Engineer: The target is the MobA-like NTP transferase domain-containing protein from Cytophagia.

Target sequence: MKSVHGLILCGGKSTRMGQDKTSVMLQGKPLLTYSIELFASLNIDFHLSVNPNQKELIENYPSVIDQFEAVGPLGGILTGLKSIGKDLLIIPVDMPQLTKNLLLKLVDAFGNHELVRCFQRNGRIEPFPSLWKSEATSLLNELLDERELSLQKCITRLPHHLSDSTDSEVFRNLNYPEDLG

Starting minibinder sequence: MSDKPILIRKFTEEEAKQLEAILEAGSGEPFEFDGVTATRVKGMRNPKGRIVLFILYDKDDELVALLDSQ

This is the structural model for those sequences.
């Protein structure tokens, strides 16, 4: 199997506090550190996907700069695929409860006949974590040219497989400190 | 997550020189760093080409340290 490369989606704009989520603390550790530790524990090299205005991240971390506007996470995904040119294991910075074992399930199941793999849970697609083949680049670019901006629809319109999961907590997005319990 | 504690902190310029020398040698020989024993170091670079993250692993390829730039 080809080696995979990590991509941490750090982009996006917080309108609630004007703060970068990457520096939000969870149990004494920045959210970004949770994502980095996860990839490092898997021995996976990685880049951050960042917006052009995230100067501190650009200077202090391995990164690719998402230059798409108003397309959500698809911009970071397509930029990462184009810039890195490798199969990508993609996680967002706001899912600090993702585990090594969950990511290994994706990597171990990733097949030759699919361009994207992610989980589904209770009949719903969980678009992250997800594995994307570098060969997905041209088809994803075509979907964005058609103005398909739904990540779930992009996944289902590509050659894809969905792995089943019964665990809900690992997929939780962190939006506020109270979301931590 | 491993039961072993992971050293997570910033590296100094002197520590960067030490870790870069170990990285360049690539020998696999054990070394001590701030109370952890490692056999392998990986360096990751920012877009300007500067190493901004060192990742240390032990003999079993378990993560023992994450050291980022100041």
């Amino acid at each position: 199997m080809k080696s995979v490369h990590g991509l941490i989606l750090c982009g996006g704009k917080s309108t609630r506090m004007g703060q970068d989520k990457t520096s939000v603390m969870l149990q004494g550790k920045p959210l970004l550190t949770y994502s980095i530790e996860l990839f490092a524990s898997l021995n996976i090299d990685f880049h951050l996907s960042v917006n052009p205005n995230q100067k501190e991240l650009i200077e202090n971390y391995p990164s690719v700069i998402d230059q798409f506007e108003a397309v959500g996470p698809l911009g970071g995904i397509l930029t990462g695929l184009k810039s890195i040119g490798k199969d990508l294991l993609i996680i967002p910075v706001d899912m600090p409860q993702l585990t090594k074992n969950l990511l290994l399930k994706l990597v171990d199941a990733f097949g030759n006949h699919e361009l994207v793999r992610c989980f589904q849970r209770n009949g719903r697609i969980e678009p992250f974590p997800s594995l994307w083949k570098s060969e997905a680049t041209s088809l994803l670019n075509e979907l964005l040219d058609e103005r398909e901006l739904s990540l779930q629809k992009c996944i289902t319109r590509l050659p894809h497989h969905l792995s089943d999961s019964t665990d809900s907590e690992v997929f939780r997005n962190l939006n506020y400190p109270e979301d931590l319990g | 997550m491993s039961d072993k504690p992971i050293l997570i902190r910033k590296f100094t310029e002197e520590e960067a020189k030490q870790l870069e020398a170990i990285l360049e040698a690539g020998s696999g020989e054990p070394f001590e760093f701030d109370g952890v024993t490692a056999t392998r170091v990986k360096g990751m670079r920012n877009p300007k080409g500067r190493i901004v993250l060192f990742i240390l692993y032990d003999k079993d390829d378990e993560l023992v340290a994450l050291l980022d730039s100041q």

Analyst: Binding has not been measured, and every structure and outcome here is a computed prediction.

Engineer: What does L53A do, in the binder's fourth strand?

Analyst: It is a large predicted loss against the starting design. The binder's Leu53 rests against the target's Phe46, and with alanine there the binder can no longer be placed on the target with confidence. A lone methyl group is probably too small to support the hydrophobic packing at this spot.

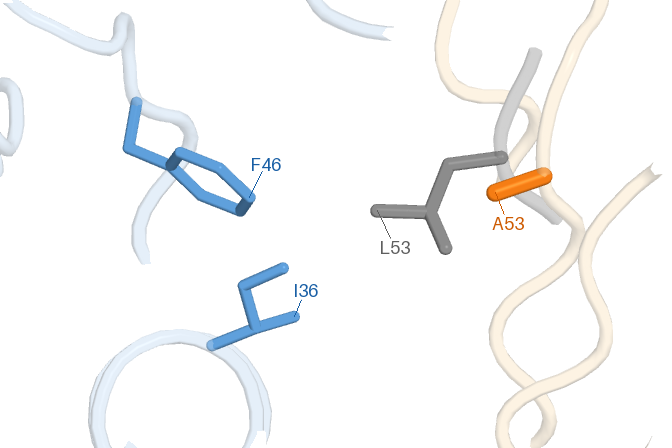
L53A, with the old side chain in gray, the new one in orange, and the target's Ile36 and Phe46 in blue. Throughout, dashed lines are the polar contacts of just the one model drawn; only those that persist from model to model count as bonds in the text.

Engineer: And L66N, in the fifth strand?

Analyst: That mutant scores far below the start. The binder's Leu66 lies against Ile36 and Glu37 on a target helix, while the asparagine version has no reliable predicted arrangement on the target. Asparagine is close to leucine in size, so the likely trouble is a polar amide where the helix favors a nonpolar partner.

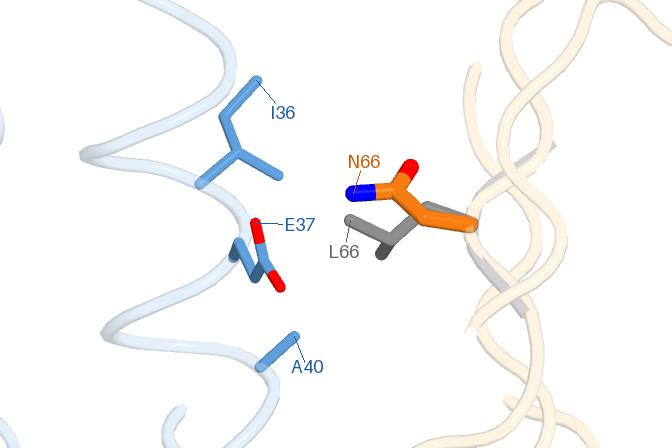
L66N laid onto the earlier design's pose, with the target's Ile36, Glu37 and Ala40.

Engineer: How does L53I compare?

Analyst: It ranks better and becomes the best design so far. Isoleucine keeps leucine's contact with the target's Phe46 and adds the target's Tyr61, although a salt bridge from the binder's Lys48 to the target's Glu59 disappears. The gain may come from reaching Tyr61, and from isoleucine's branch at the beta carbon, a shape that generally suits strands.

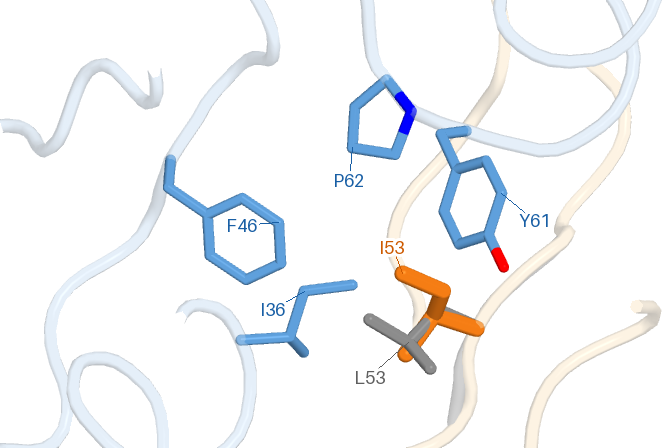
L53I beside the target's Ile36, Phe46, Tyr61 and Pro62.

Engineer: With Ile53 carried forward, what happens with L63T, in a binder loop?

Analyst: It is expected to hurt badly. Leucine sits against the target's Ala40 and Ser41, and threonine trades that packing for a hydrogen bond to the backbone of Ala40. A polar group must give up water to make such a bond, so it plausibly repays little of the lost nonpolar contact.

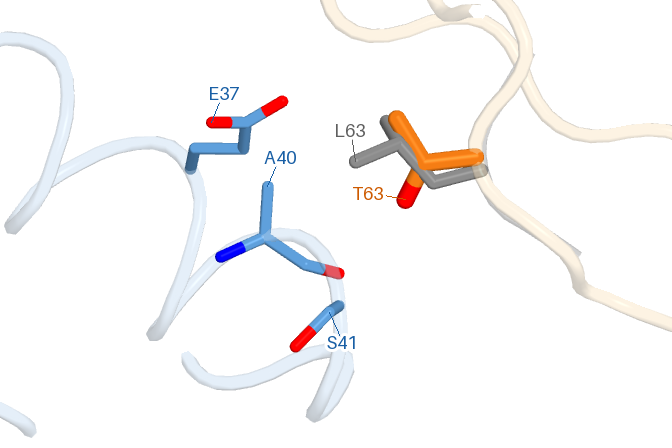
L63T with the target's Glu37, Ala40 and Ser41.

Engineer: What about P47W, in the loop after the binder's third strand?

Analyst: This is a predicted gain, and the replacement is kept. Proline and tryptophan both lean on the target's Ile58, so no new partner explains the result. A larger hydrophobic side chain may cover more of the surface, or removing proline may let the loop settle more comfortably.

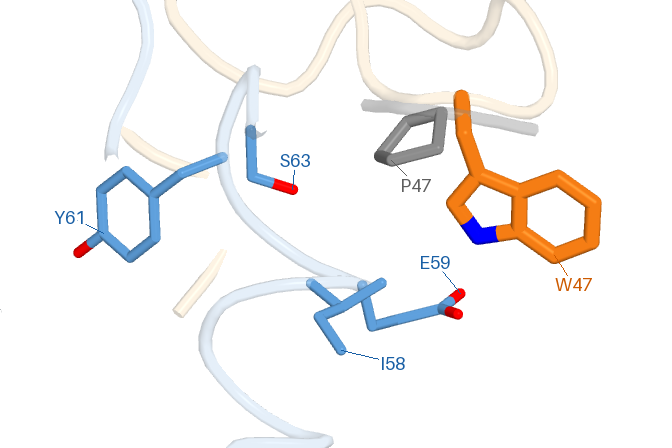
P47W near the target's Ile58, Glu59, Tyr61 and Ser63.

Engineer: On top of L53I/P47W, how does D68F fare in the fifth strand?

Analyst: It scores above that design and takes over as the best so far. Aspartate makes a hydrogen bond to the target's Tyr61, whereas phenylalanine nestles against that tyrosine and the target's Thr33 and Ile36. The site appears to reward a nonpolar ring that spans these residues more than a charged group bonded to the tyrosine.

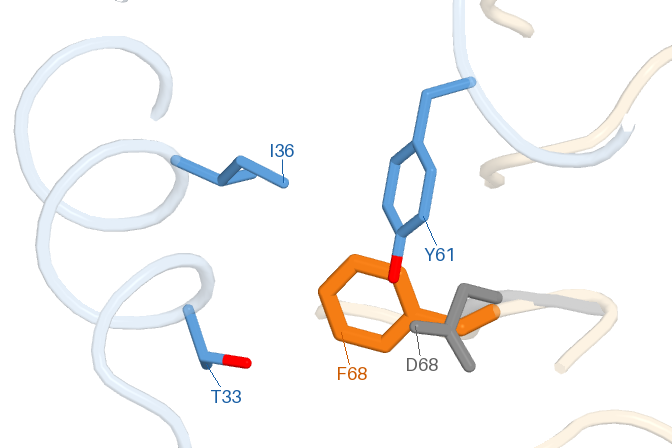
D68F among the target's Thr33, Ile36 and Tyr61.

Engineer: The binder now carries L53I/P47W/D68F. What does I8L do in its first strand?

Analyst: The ranking hardly moves, so Ile8 stays. Either side chain contacts the target's Lys29 and Thr33, which suggests that the exact branching matters little here. The mutant also shows a salt bridge between the binder's Arg50 and the target's Glu59, with no net benefit.

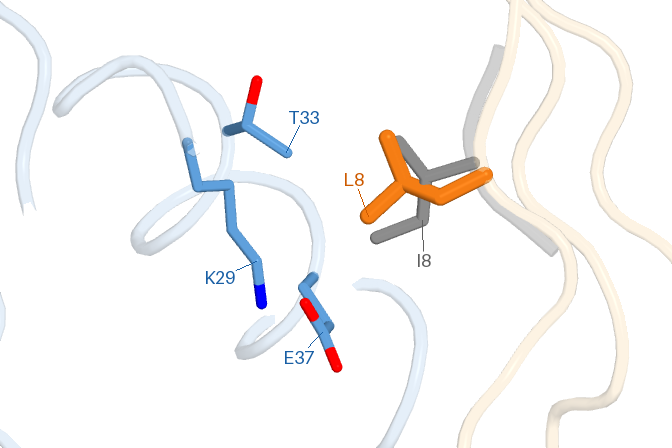
I8L with the target's Lys29, Thr33 and Glu37.

Engineer: Where does V52N, in the fourth strand, rank?

Analyst: Far worse than the best design so far. Valine fits against the target's Asn60 and Tyr61. Asparagine stays against Asn60 and hydrogen-bonds to its side chain and backbone, but lets go of Tyr61. Elsewhere, the binder's Met44, Ile53 and Ser69 lose their respective contacts with the target's Pro62, Phe46 and Asn60. The polar replacement seems to unsettle the surrounding interface, and a new salt bridge from the binder's Glu62 to the target's Lys100 does not rescue it.

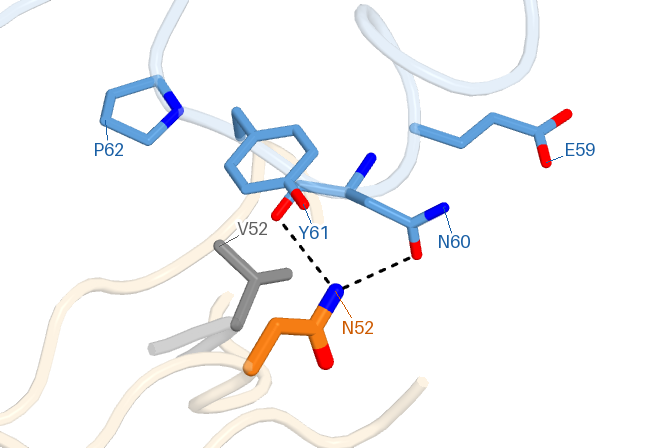
V52N beside the target's Glu59, Asn60, Tyr61 and Pro62.

Engineer: And Y57I, farther along that strand?

Analyst: It is inferior by the score. Tyrosine hydrogen-bonds to the backbone of the target's Ala40, and both bonds to and lies against the target's Asn43. Isoleucine only grazes Asn43. It is shorter and has no hydroxyl, which probably accounts for the loss.

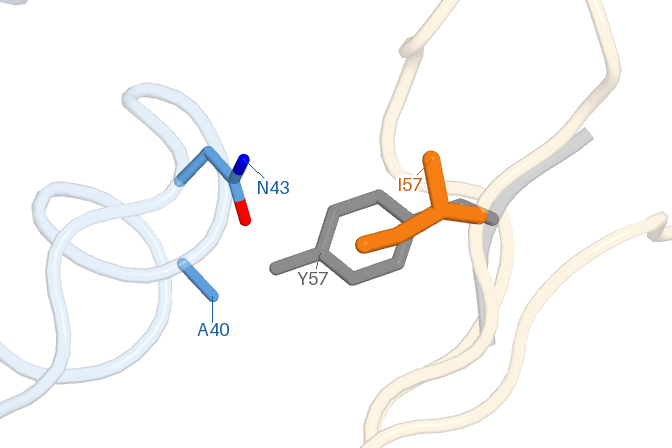
Y57I with the target's Ala40 and Asn43.

Engineer: Back at binder position 66, what is the prediction for L66S?

Analyst: A large loss. Leucine's packing against the target's Ile36 and Glu37 shrinks to a faint touch of serine on Glu37. The binder's Ile6 also parts from Glu37, and its Phe68 from the target's Thr33. New contacts, from the binder's Ile8 to the target's Glu37 and from the binder's Arg50 to the target's Glu59, do not compensate. As with asparagine, a polar side chain seems poorly suited to this face of the helix.

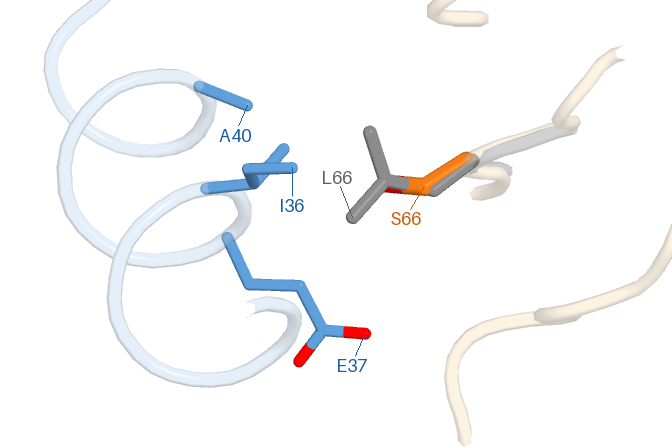
L66S near the target's Ile36, Glu37 and Ala40.

Engineer: How about L66V?

Analyst: It scores about level with the best design so far, and Leu66 is retained. Valine only brushes the target's Ile36 and Ala40, where leucine makes fuller contact with Ile36 and Glu37. Since that reduction is tolerated, nonpolar character looks more important here than close packing. Valine's preference for strands may also help.

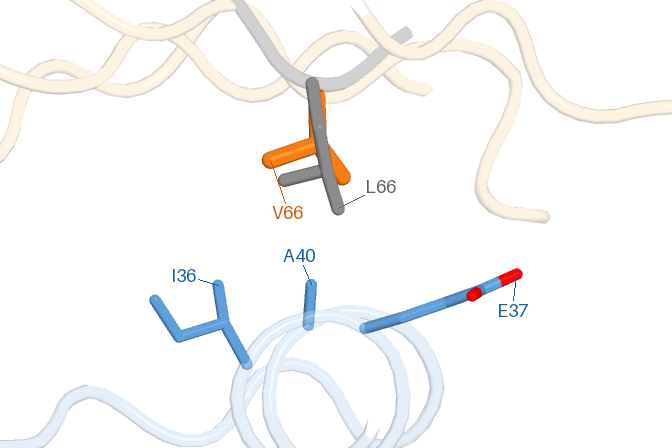
L66V with the target's Ile36, Glu37 and Ala40.

Engineer: What comes of K42Y, in the binder's third strand?

Analyst: The mutant ranks far worse. Lysine forms a salt bridge with the target's Asp45. Tyrosine hydrogen-bonds to that aspartate and rests against it, but brings no positive charge. The binder's Phe68 and Gln70 also lose their packing against the target's Thr33 and Asn60, respectively, so the charge pair may help hold the wider interface in position.

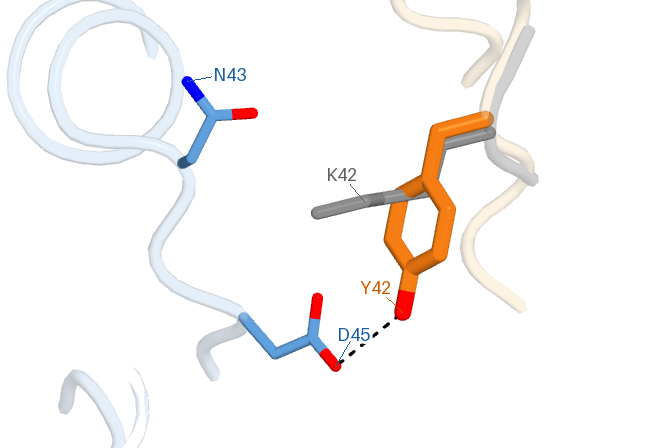
K42Y beside the target's Asn43 and Asp45.

Engineer: What does E62F do, in the loop after the binder's fourth strand?

Analyst: It is expected to make little difference and is not kept. Neither glutamate nor phenylalanine holds a steady contact with the target, so the added ring apparently has nothing to settle against.

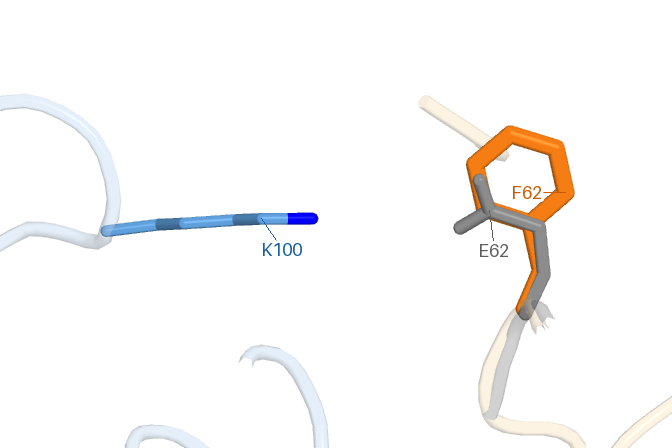
E62F with the target's Lys100.

Engineer: How does I53V compare with the best design so far?

Analyst: They are roughly tied, and Ile53 remains. Isoleucine contacts the target's Phe46 and Tyr61, while valine keeps only Tyr61. Taken with the alanine and leucine results, this suggests that a beta-branched hydrophobic residue meeting Tyr61 matters more than contact with Phe46.

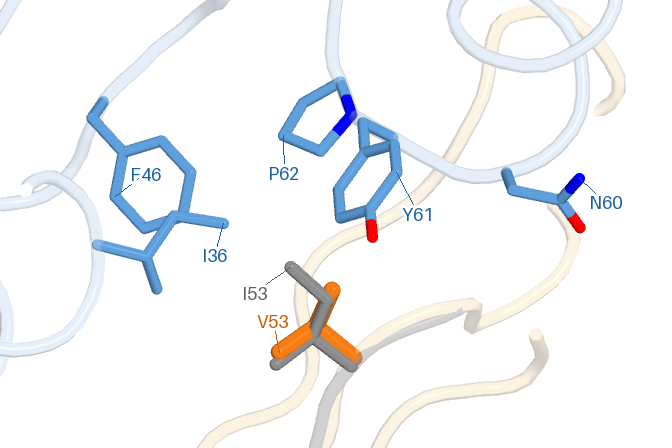
I53V among the target's Ile36, Phe46, Asn60, Tyr61 and Pro62.

Engineer: And R45F, in the binder's third strand?

Analyst: There is no clear predicted change, so arginine stays. It just skims the target's Pro62, and phenylalanine is similarly marginal against Pro62 and Tyr61. The side chain probably sits too far from the target for its chemistry to count for much.

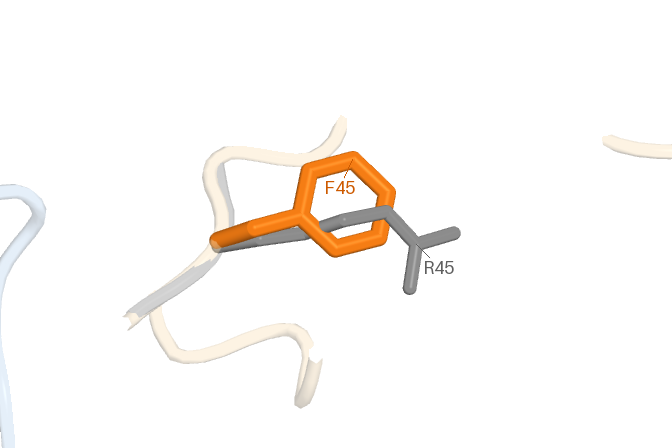
R45F, with no target residue close enough to be drawn.

Engineer: What about I6H, in the loop near the binder's N-terminus?

Analyst: It ranks about the same and is not carried forward. Isoleucine lies along the target's Glu37, and histidine preserves that contact while adding a hydrogen bond to it. The bond may do little more than replace one that the glutamate would make with water.

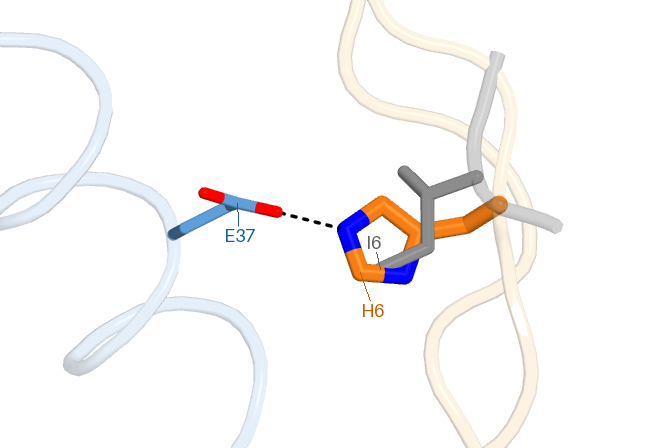
I6H next to the target's Glu37.

Engineer: Returning to the binder loop at position 47, what does W47L do?

Analyst: The mutant scores on a par with the best design so far, which keeps Trp47. Tryptophan rests on the target's Ile58, whereas leucine finds the target's Ile65 instead. An aromatic ring therefore seems unnecessary. The earlier gain over proline could reflect either a hydrophobic side chain with more reach or a less constrained backbone, since leucine offers both as well.

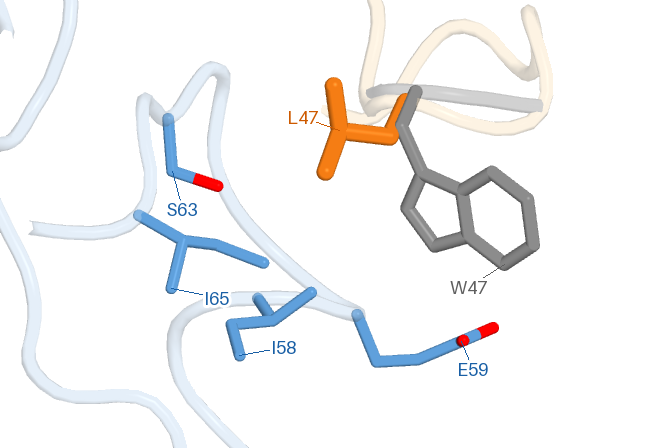
W47L near the target's Ile58, Glu59, Ser63 and Ile65.

Engineer: How does I6R fare?

Analyst: It is neutral by the score, leaving the binder's Ile6 in place. Arginine keeps isoleucine's packing against the target's Glu37 and forms a salt bridge with it. Meanwhile, the binder's Arg50 pairs with the target's Glu59, and the binder's Ile8 loses touch with the target's Thr33. These changes may offset each other, or the new charge pairs may simply be worth little.

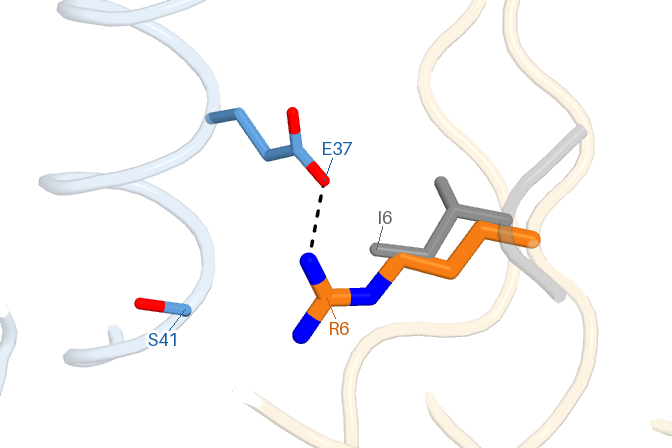
I6R with the target's Glu37 and Ser41.

Engineer: Which design is best overall?

Analyst: The one carrying P47W/L53I/D68F. It ranks far better than the start, and its interface is predicted with confidence.

Final minibinder sequence: MSDKPILIRKFTEEEAKQLEAILEAGSGEPFEFDGVTATRVKGMRNWKGRIVIFILYDKDDELVALLFSQ

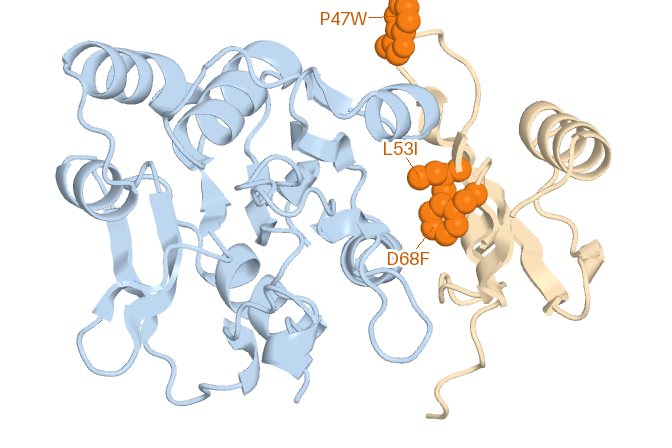
The whole final complex, with the target in pale blue, the binder in pale orange and the side chains of P47W/L53I/D68F as orange spheres.

Engineer: What does this target want from a binder?

Analyst: The predictions favor nonpolar side chains on the binder's fourth and fifth strands, facing the target's Tyr61 and the helix bearing Thr33, Ile36 and Ala40. On the binder, that means valine at 52, isoleucine or valine at 53, leucine or valine at 66 and phenylalanine at 68. In the binder's loops, they favor leucine at 63, against the target's Ala40 and Ser41, and tryptophan or leucine over proline at 47.

Two polar features also look worth keeping: a positive charge at binder position 42, opposite the target's Asp45, and tyrosine at binder position 57, hydrogen-bonded to the target's Ala40 backbone and Asn43. The binder's Met44, Asn46, Ile55, Ser69 and Gln70 make modelled contacts too, but no mutant tests them directly. Binder positions 6, 8, 45 and 62 tolerate the replacements tried without gaining from them.

The predictions argue against alanine at binder position 53, aspartate at 68, and giving up the salt bridge at 42 or the tyrosine at 57. They also strongly disfavor small polar side chains at 52, 63 and 66, even where those form new hydrogen bonds to the target.